Q: The target is the RNA-binding protein KhpA, with this sequence: MTETNLETLIRTLVTPLVKHPDAVRITESETDRYHRYVLDVHPADVGRVIGRQGHVASALRTVVEGMRSKRPNSKKVRLVINDHRH

The starting binder is this nanobody: QVQLVESGGGLVQAGGSLRLSCAASGRTSSILLTGWYRQAPGKQRELVAAIASNGWTAYGDFVKGRFTISRGNAKNTVYLQMNSLSVEDTAVYYCAALDLRLLLNGPPTEGGFHYWGQGTQVTVSS

Predicted starting complex, target first:
């Protein structure tokens, strides 16, 4: 599995959840410990992606982060959902 | 409202192949993602492969090109073709599905999915 597959997976899961799919952006970054995928959606869609009590966000993270191999040299994957609460 | 039934497991010699099937029935029109998990004795359950409703696929890194997930022409069946099997692939393999309607207005997922099959045993002998 490559990094391109994870971006595609995230977009595939999120697009049907949102009212503004053209505003979906996924940005990759890397820290010392993690390969991060930052999800941005239209501010009106943030609630749909997070869901009641965070249940949608939790499901998304579980699926996306579970696609990582347990190989010793692979960094863990983190899905970060950007909150537009401003 | 969705039932998943796995089939195709069994005993196979190392280096061999198996094809697993997951048949979905019920109200399947809102399924976004179907995946295969496996769990070996004493180990954590791990995601093997997933296929989205639009045909996109993803695999766990340990698969290394040996397995292929696909969808049948009838659209209610998902397959996992497993080649070059080793004893480390011995596990119970589960089919699982994520439902858009439940994601929006339903109960929390288990392991990232709303529906789970009963599992099918794959045993690889040396």

A: All the structures and binding effects here are computed predictions, not measurements.

Q: The first candidate is L100D in the binder's CDR3, numbering sequentially along each chain. What does Leu100 touch, and is the change predicted to improve or worsen binding?

A: The starting binder cannot be placed reliably on the target, so the partners of Leu100 are unknown. The change worsens predicted binding, and the start remains the parent sequence, the one we build on. The placement is uncertain with Asp100 too. Trading a hydrophobic side chain for a charge may be costly here, but there are no contacts to confirm that.

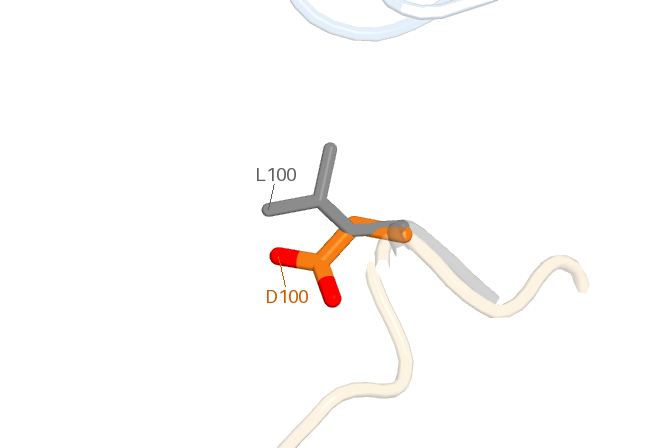
L100D is shown with the old binder laid onto the new pose, the old side chain gray and the new one orange; target residues, blue in close-ups, are too distant to be drawn. These views use one predicted model apiece and draw its polar contacts as dashes; a bond that most other predictions lack is treated as absent in the text.

Q: Next is P107V, also in CDR3. In your view, is it expected to make the binder stick better?

A: Pro107 has no reliable contacts to compare against. But yes, predicted binding improves greatly, and P107V joins the parent sequence. Val107 makes no consistent contact with the target, so direct packing doesn't explain the gain. Proline restricts the backbone, and replacing it may let the loop take a more suitable shape.

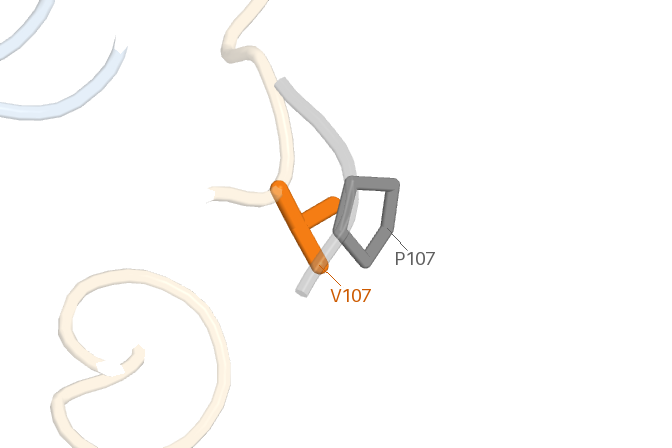
P107V is shown in close-up, with no target residue near enough to be drawn.

Q: Is the G106L variant modelled as a poorer binder than this new parent sequence?

A: Gly106, next door in CDR3, only grazes the target's Arg52 and His55. Yes, the variant is predicted to be a far poorer binder, and it is dropped. Leu106 just brushes the target's Gly51 and Val56, so its bulk buys little packing. The loop probably needs glycine's small size or backbone freedom here.

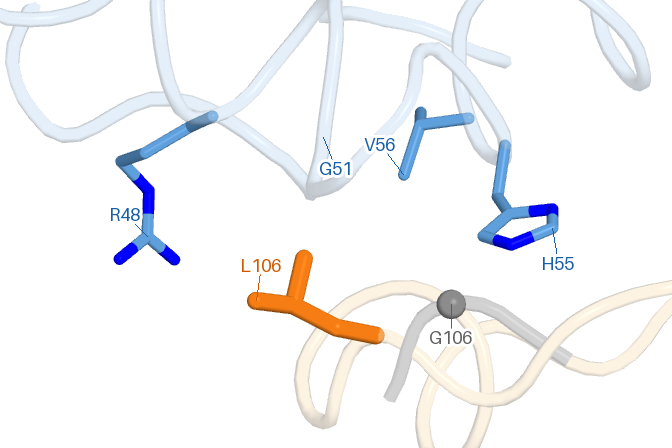
G106L is shown with target residues Arg48, Gly51, His55 and Val56.

Q: True or false: P108N would cost the binder some of its predicted binding.

A: Pro108 in CDR3 rests against the target's His55. True, the model loses binding, so proline stays. Asn108 hydrogen-bonds to that same histidine, but the binder's Asn54 loses its hydrogen bond to target Thr12, and the binder's Thr109 comes off target Ala59. The new bond apparently cannot replace the packing and stiffness of the proline ring.

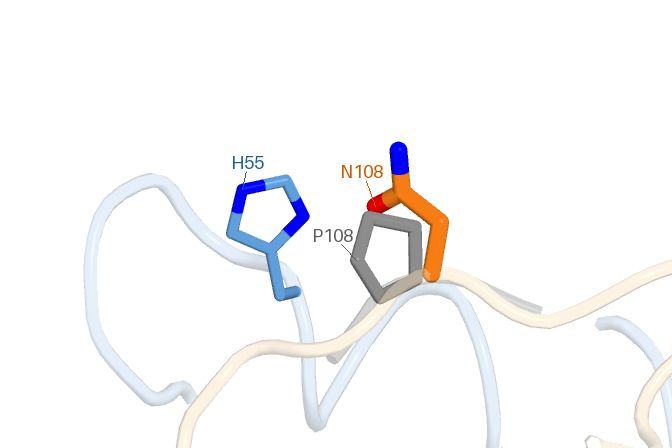
P108N is shown beside the target's His55.

Q: How does L104R look for binding?

A: Leu104, in CDR3, lies against the target's Leu17. The change looks promising: predicted binding improves, and the parent sequence becomes P107V+L104R. Arg104 hydrogen-bonds to the backbone of target Pro16, although the binder's Thr109 loses its packing on target Ala59 in this model. Arginine is a long hydrogen-bond donor, which may suit an accessible backbone carbonyl at this spot.

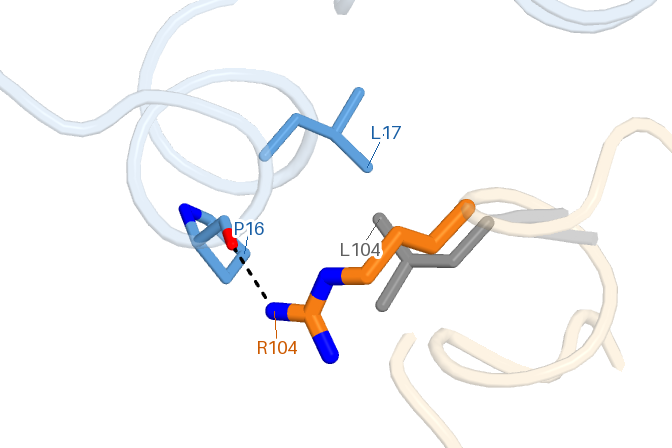
L104R is shown with the target's Pro16 and Leu17.

Q: Can you tell me whether L100I improves or worsens binding in the model?

A: In the current parent sequence, Leu100 sits against the target's Pro16. The change does neither; it is predicted to be neutral and is not kept. Ile100 touches both Pro16 and Leu17 of the target, while the binder's Asp61 stops packing against target Ser69. A hydrophobic side chain of the same size seems to do the same job.

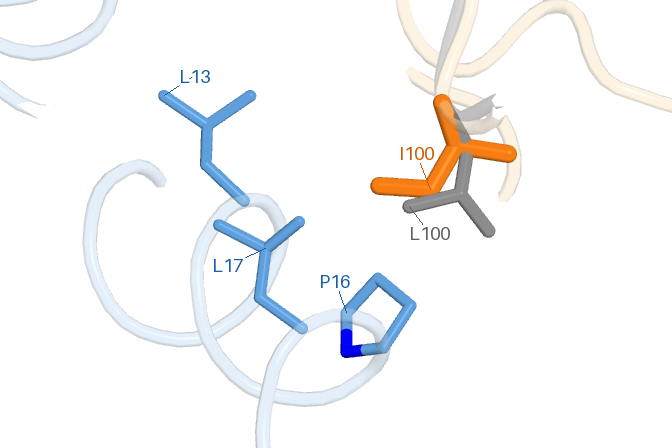
L100I is shown with target residues Leu13, Pro16 and Leu17.

Q: Moving to CDR2, does W56V make the binder stick better?

A: The binder's Trp56 packs against the target's Thr8, Leu9 and Met67 and hydrogen-bonds to the backbone of its Asn5. Yes, computed binding improves, making the parent sequence P107V+L104R+W56V.

The new valine touches only target Thr8, and the binder shifts its position. Its Leu33 now packs against target Leu13 and Val63, and its Arg38 comes near the like-charged target Arg71. Its Asn54 loses both packing and a hydrogen bond with target Thr12, and its Asp61 leaves target Arg71. Despite its contacts, the bulky tryptophan may keep the binder from settling onto the hydrophobic surface nearby.

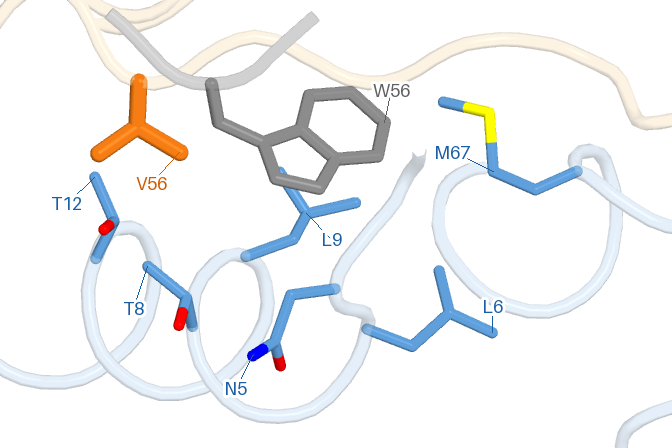
W56V is shown with target residues Asn5, Leu6, Thr8, Leu9, Thr12 and Met67.

Q: Is the F113W variant a poorer binder than the parent sequence?

A: Phe113 in CDR3 leans on the target's Val63. Yes, the variant is predicted to be poorer, so phenylalanine stays. Trp113 still reaches that valine, but the binder's Leu32, Leu47 and Ala58 lose their packing on the target's Pro16, Val63 and Leu9, respectively. The larger ring may nudge other parts of the interface apart.

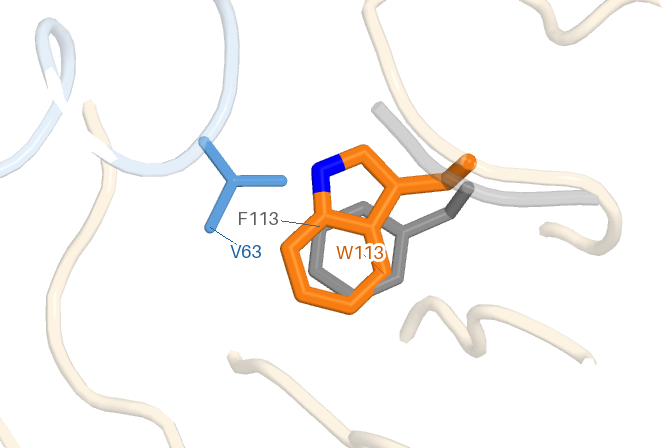
F113W is shown beside the target's Val63.

Q: True or false: G112R would cost the binder some binding.

A: Gly112 in CDR3 lightly brushes the target's Ala59, Thr62 and Val63. True, and the predicted loss is large, so the change is discarded. Arg112 packs against target Thr62, but the binder's Leu32 comes off target Pro16. The binder's Glu46 also loses its salt bridge to target Arg71, and its Arg38 is no longer near that residue. There is probably too little room against this helix for a long side chain.

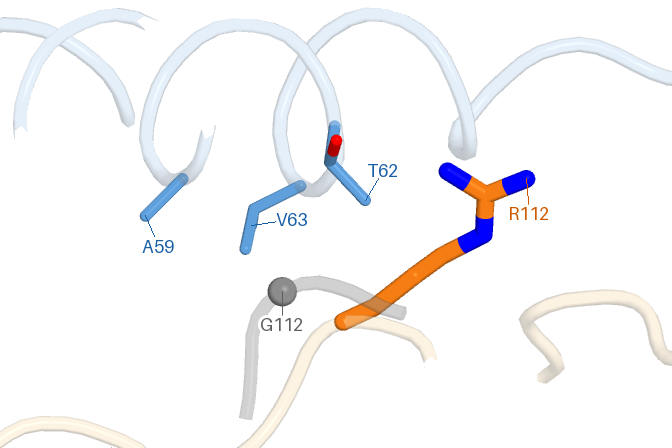
G112R is shown with the target's Ala59, Thr62 and Val63.

Q: How does G112M, at the same position, look for binding?

A: It replaces the same glycine, skimming target Ala59, Thr62 and Val63. It looks poor: predicted binding deteriorates sharply, and glycine stays. Met112 packs against target Thr62 and Val63, but the binder's Ala58 leaves target Leu9, and its Asp61 loses packing on target Ser69 and a hydrogen bond to that residue's backbone. Since a charged and an uncharged replacement both fare badly, bulk or lost backbone freedom is a likelier cause than charge.

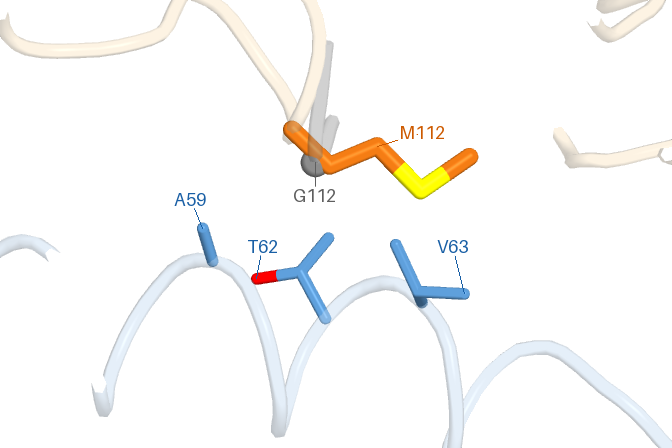
G112M is shown with the target's Ala59, Thr62 and Val63.

Q: One residue earlier in CDR3, does G111L improve or worsen binding?

A: Gly111 makes only glancing contact with the target's Thr62. Neither; the change is computed to be neutral and is not carried forward. Leu111 also just grazes that threonine, which suggests that a side chain here has room but little to grip.

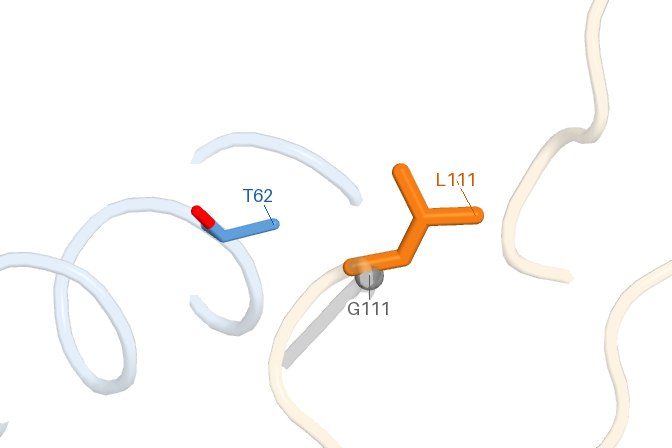
G111L is shown beside the target's Thr62.

Q: What is your view of L103F: does it make the binder stick better?

A: Leu103 in CDR3 nestles against the target's Leu17 and Val56. No, predicted binding stays roughly where it is, and the parent sequence keeps leucine. Phe103 retains both partners and adds target Ala59 and Leu60, while the binder's Arg104 gains packing on target Leu17. However, target Arg71 loses its salt bridge with the binder's Glu46, along with its closeness to the binder's Arg38. The patch seems to accept a larger hydrophobic group, with gains and losses perhaps cancelling.

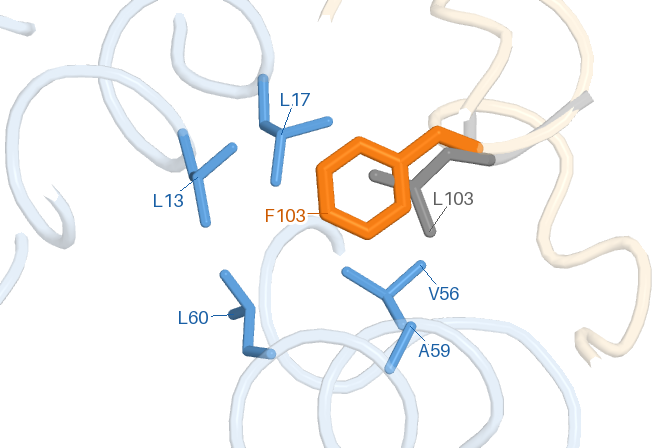
L103F is shown with target residues Leu13, Leu17, Val56, Ala59 and Leu60.

Q: Is the G111D candidate a poorer binder than the parent sequence?

A: Gly111, as before, scarcely reaches the target's Thr62. No, the candidate is modelled as an equivalent binder, and the parent sequence stands. Asp111 has the same faint contact. Elsewhere, the binder's Val56, Ala58 and Leu100 gain packing on the target's Thr4, Thr12 and Leu17 region, without a net predicted benefit. Tolerance of both leucine and aspartate suggests a position that is largely exposed to solvent.

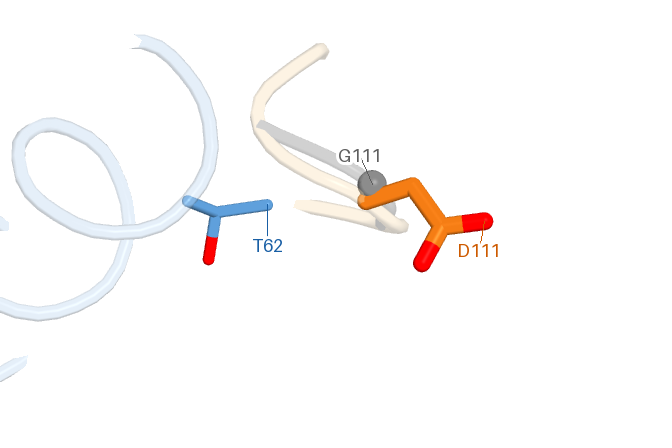
G111D is shown beside the target's Thr62.

Q: True or false: L100Q would give up some binding to the target.

A: Leu100 still rests on the target's Pro16. True, binding is predicted to fall, so leucine is retained. Gln100 packs against that proline too, but target Arg71 parts from the binder's Glu46 and Arg38, breaking the salt bridge with the glutamate. With isoleucine neutral and both aspartate and glutamine unfavorable, this position appears to need hydrophobic character.

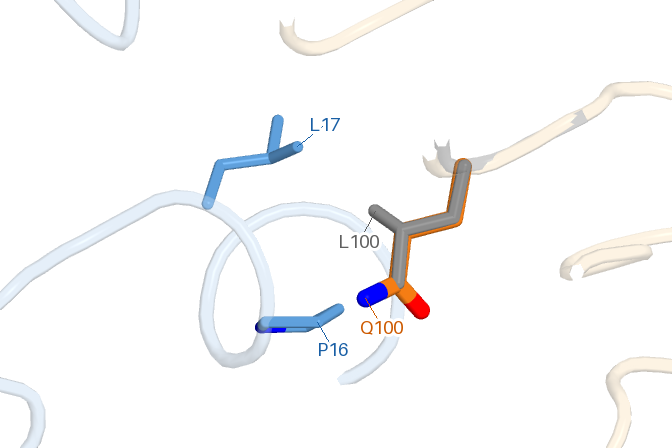
L100Q is shown with the target's Pro16 and Leu17.

Q: Turning to CDR1, how does L33I look for binding?

A: Leu33 spans the target's Leu13 and Val63. The outlook is poor: modelled binding weakens, and the change is left out. Ile33 keeps the contact with Leu13 but loses Val63. Isoleucine branches closer to the backbone than leucine does, and that shape may stop it from reaching both target helices.

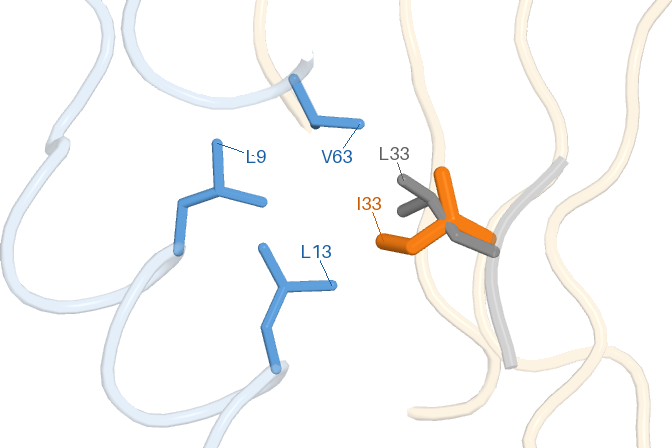
L33I is shown with target residues Leu9, Leu13 and Val63.

Q: Can you tell me whether L32G improves or worsens binding?

A: Leu32, also in CDR1, presses against the target's Leu13 and Pro16. The change greatly worsens predicted binding and is not kept. Gly32 hardly reaches target Leu13. The binder's Ala58 also comes off target Leu9, and target Arg71 loses both its salt bridge to the binder's Glu46 and its proximity to Arg38. Removing the side chain probably takes away a hydrophobic anchor and may loosen the loop.

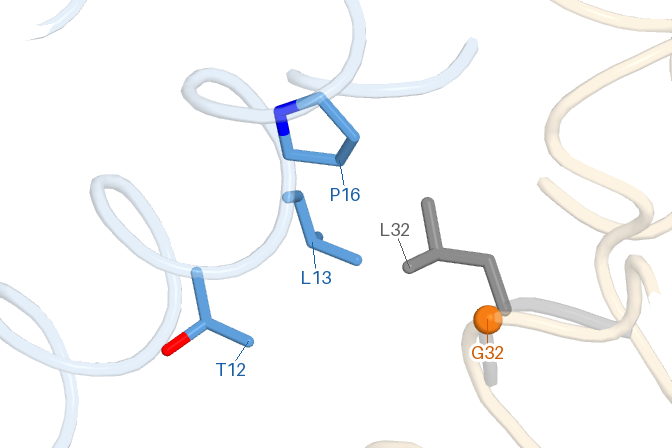
L32G is shown with the target's Thr12, Leu13 and Pro16.

Q: Which candidate ranks best overall?

A: P107V+L104R+W56V. It is predicted to bind far better than the start, and its interface is modelled with confidence. Its sequence is: QVQLVESGGGLVQAGGSLRLSCAASGRTSSILLTGWYRQAPGKQRELVAAIASNGVTAYGDFVKGRFTISRGNAKNTVYLQMNSLSVEDTAVYYCAALDLRLLRNGVPTEGGFHYWGQGTQVTVSS

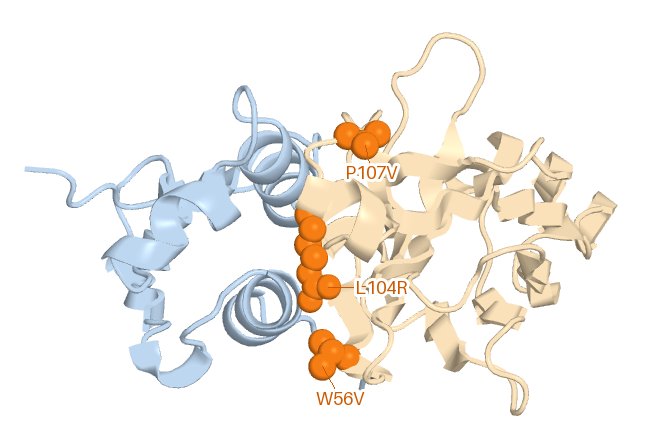
The whole final complex is shown with the target pale blue, the binder pale orange and the side chains of P107V+L104R+W56V as orange spheres.

Q: What does this target want from a binder?

A: The predictions favor well-fitted hydrophobic side chains across its helices. The binder's Leu32 and Leu33 cover target Leu13, Pro16 and Val63, while its Leu47 and Phe113 also meet Val63. The binder's Leu100 and Leu103 cover target Pro16, Leu17 and Val56, with isoleucine tolerated at 100 and phenylalanine at 103. Proline is favored over asparagine at binder position 108, against target His55.

Polar contacts complete the modelled interface. The binder's Arg104 hydrogen-bonds to the backbone of target Pro16. Its Glu46 pairs with target Arg71, its Tyr59 backbone bonds to target Thr4, and its Asp61 bonds to target Met67 and Ser69, though no candidate tests those positions directly.

In the binder, the predictions also favor valine over proline at 107 and over tryptophan at 56, and glycine at 106 and 112, whereas 111 is permissive. They disfavor polar side chains at 100, removing the side chain at 32, isoleucine at 33 and a larger ring at 113. An added local contact is a poor guide unless the rest of the interface stays in place.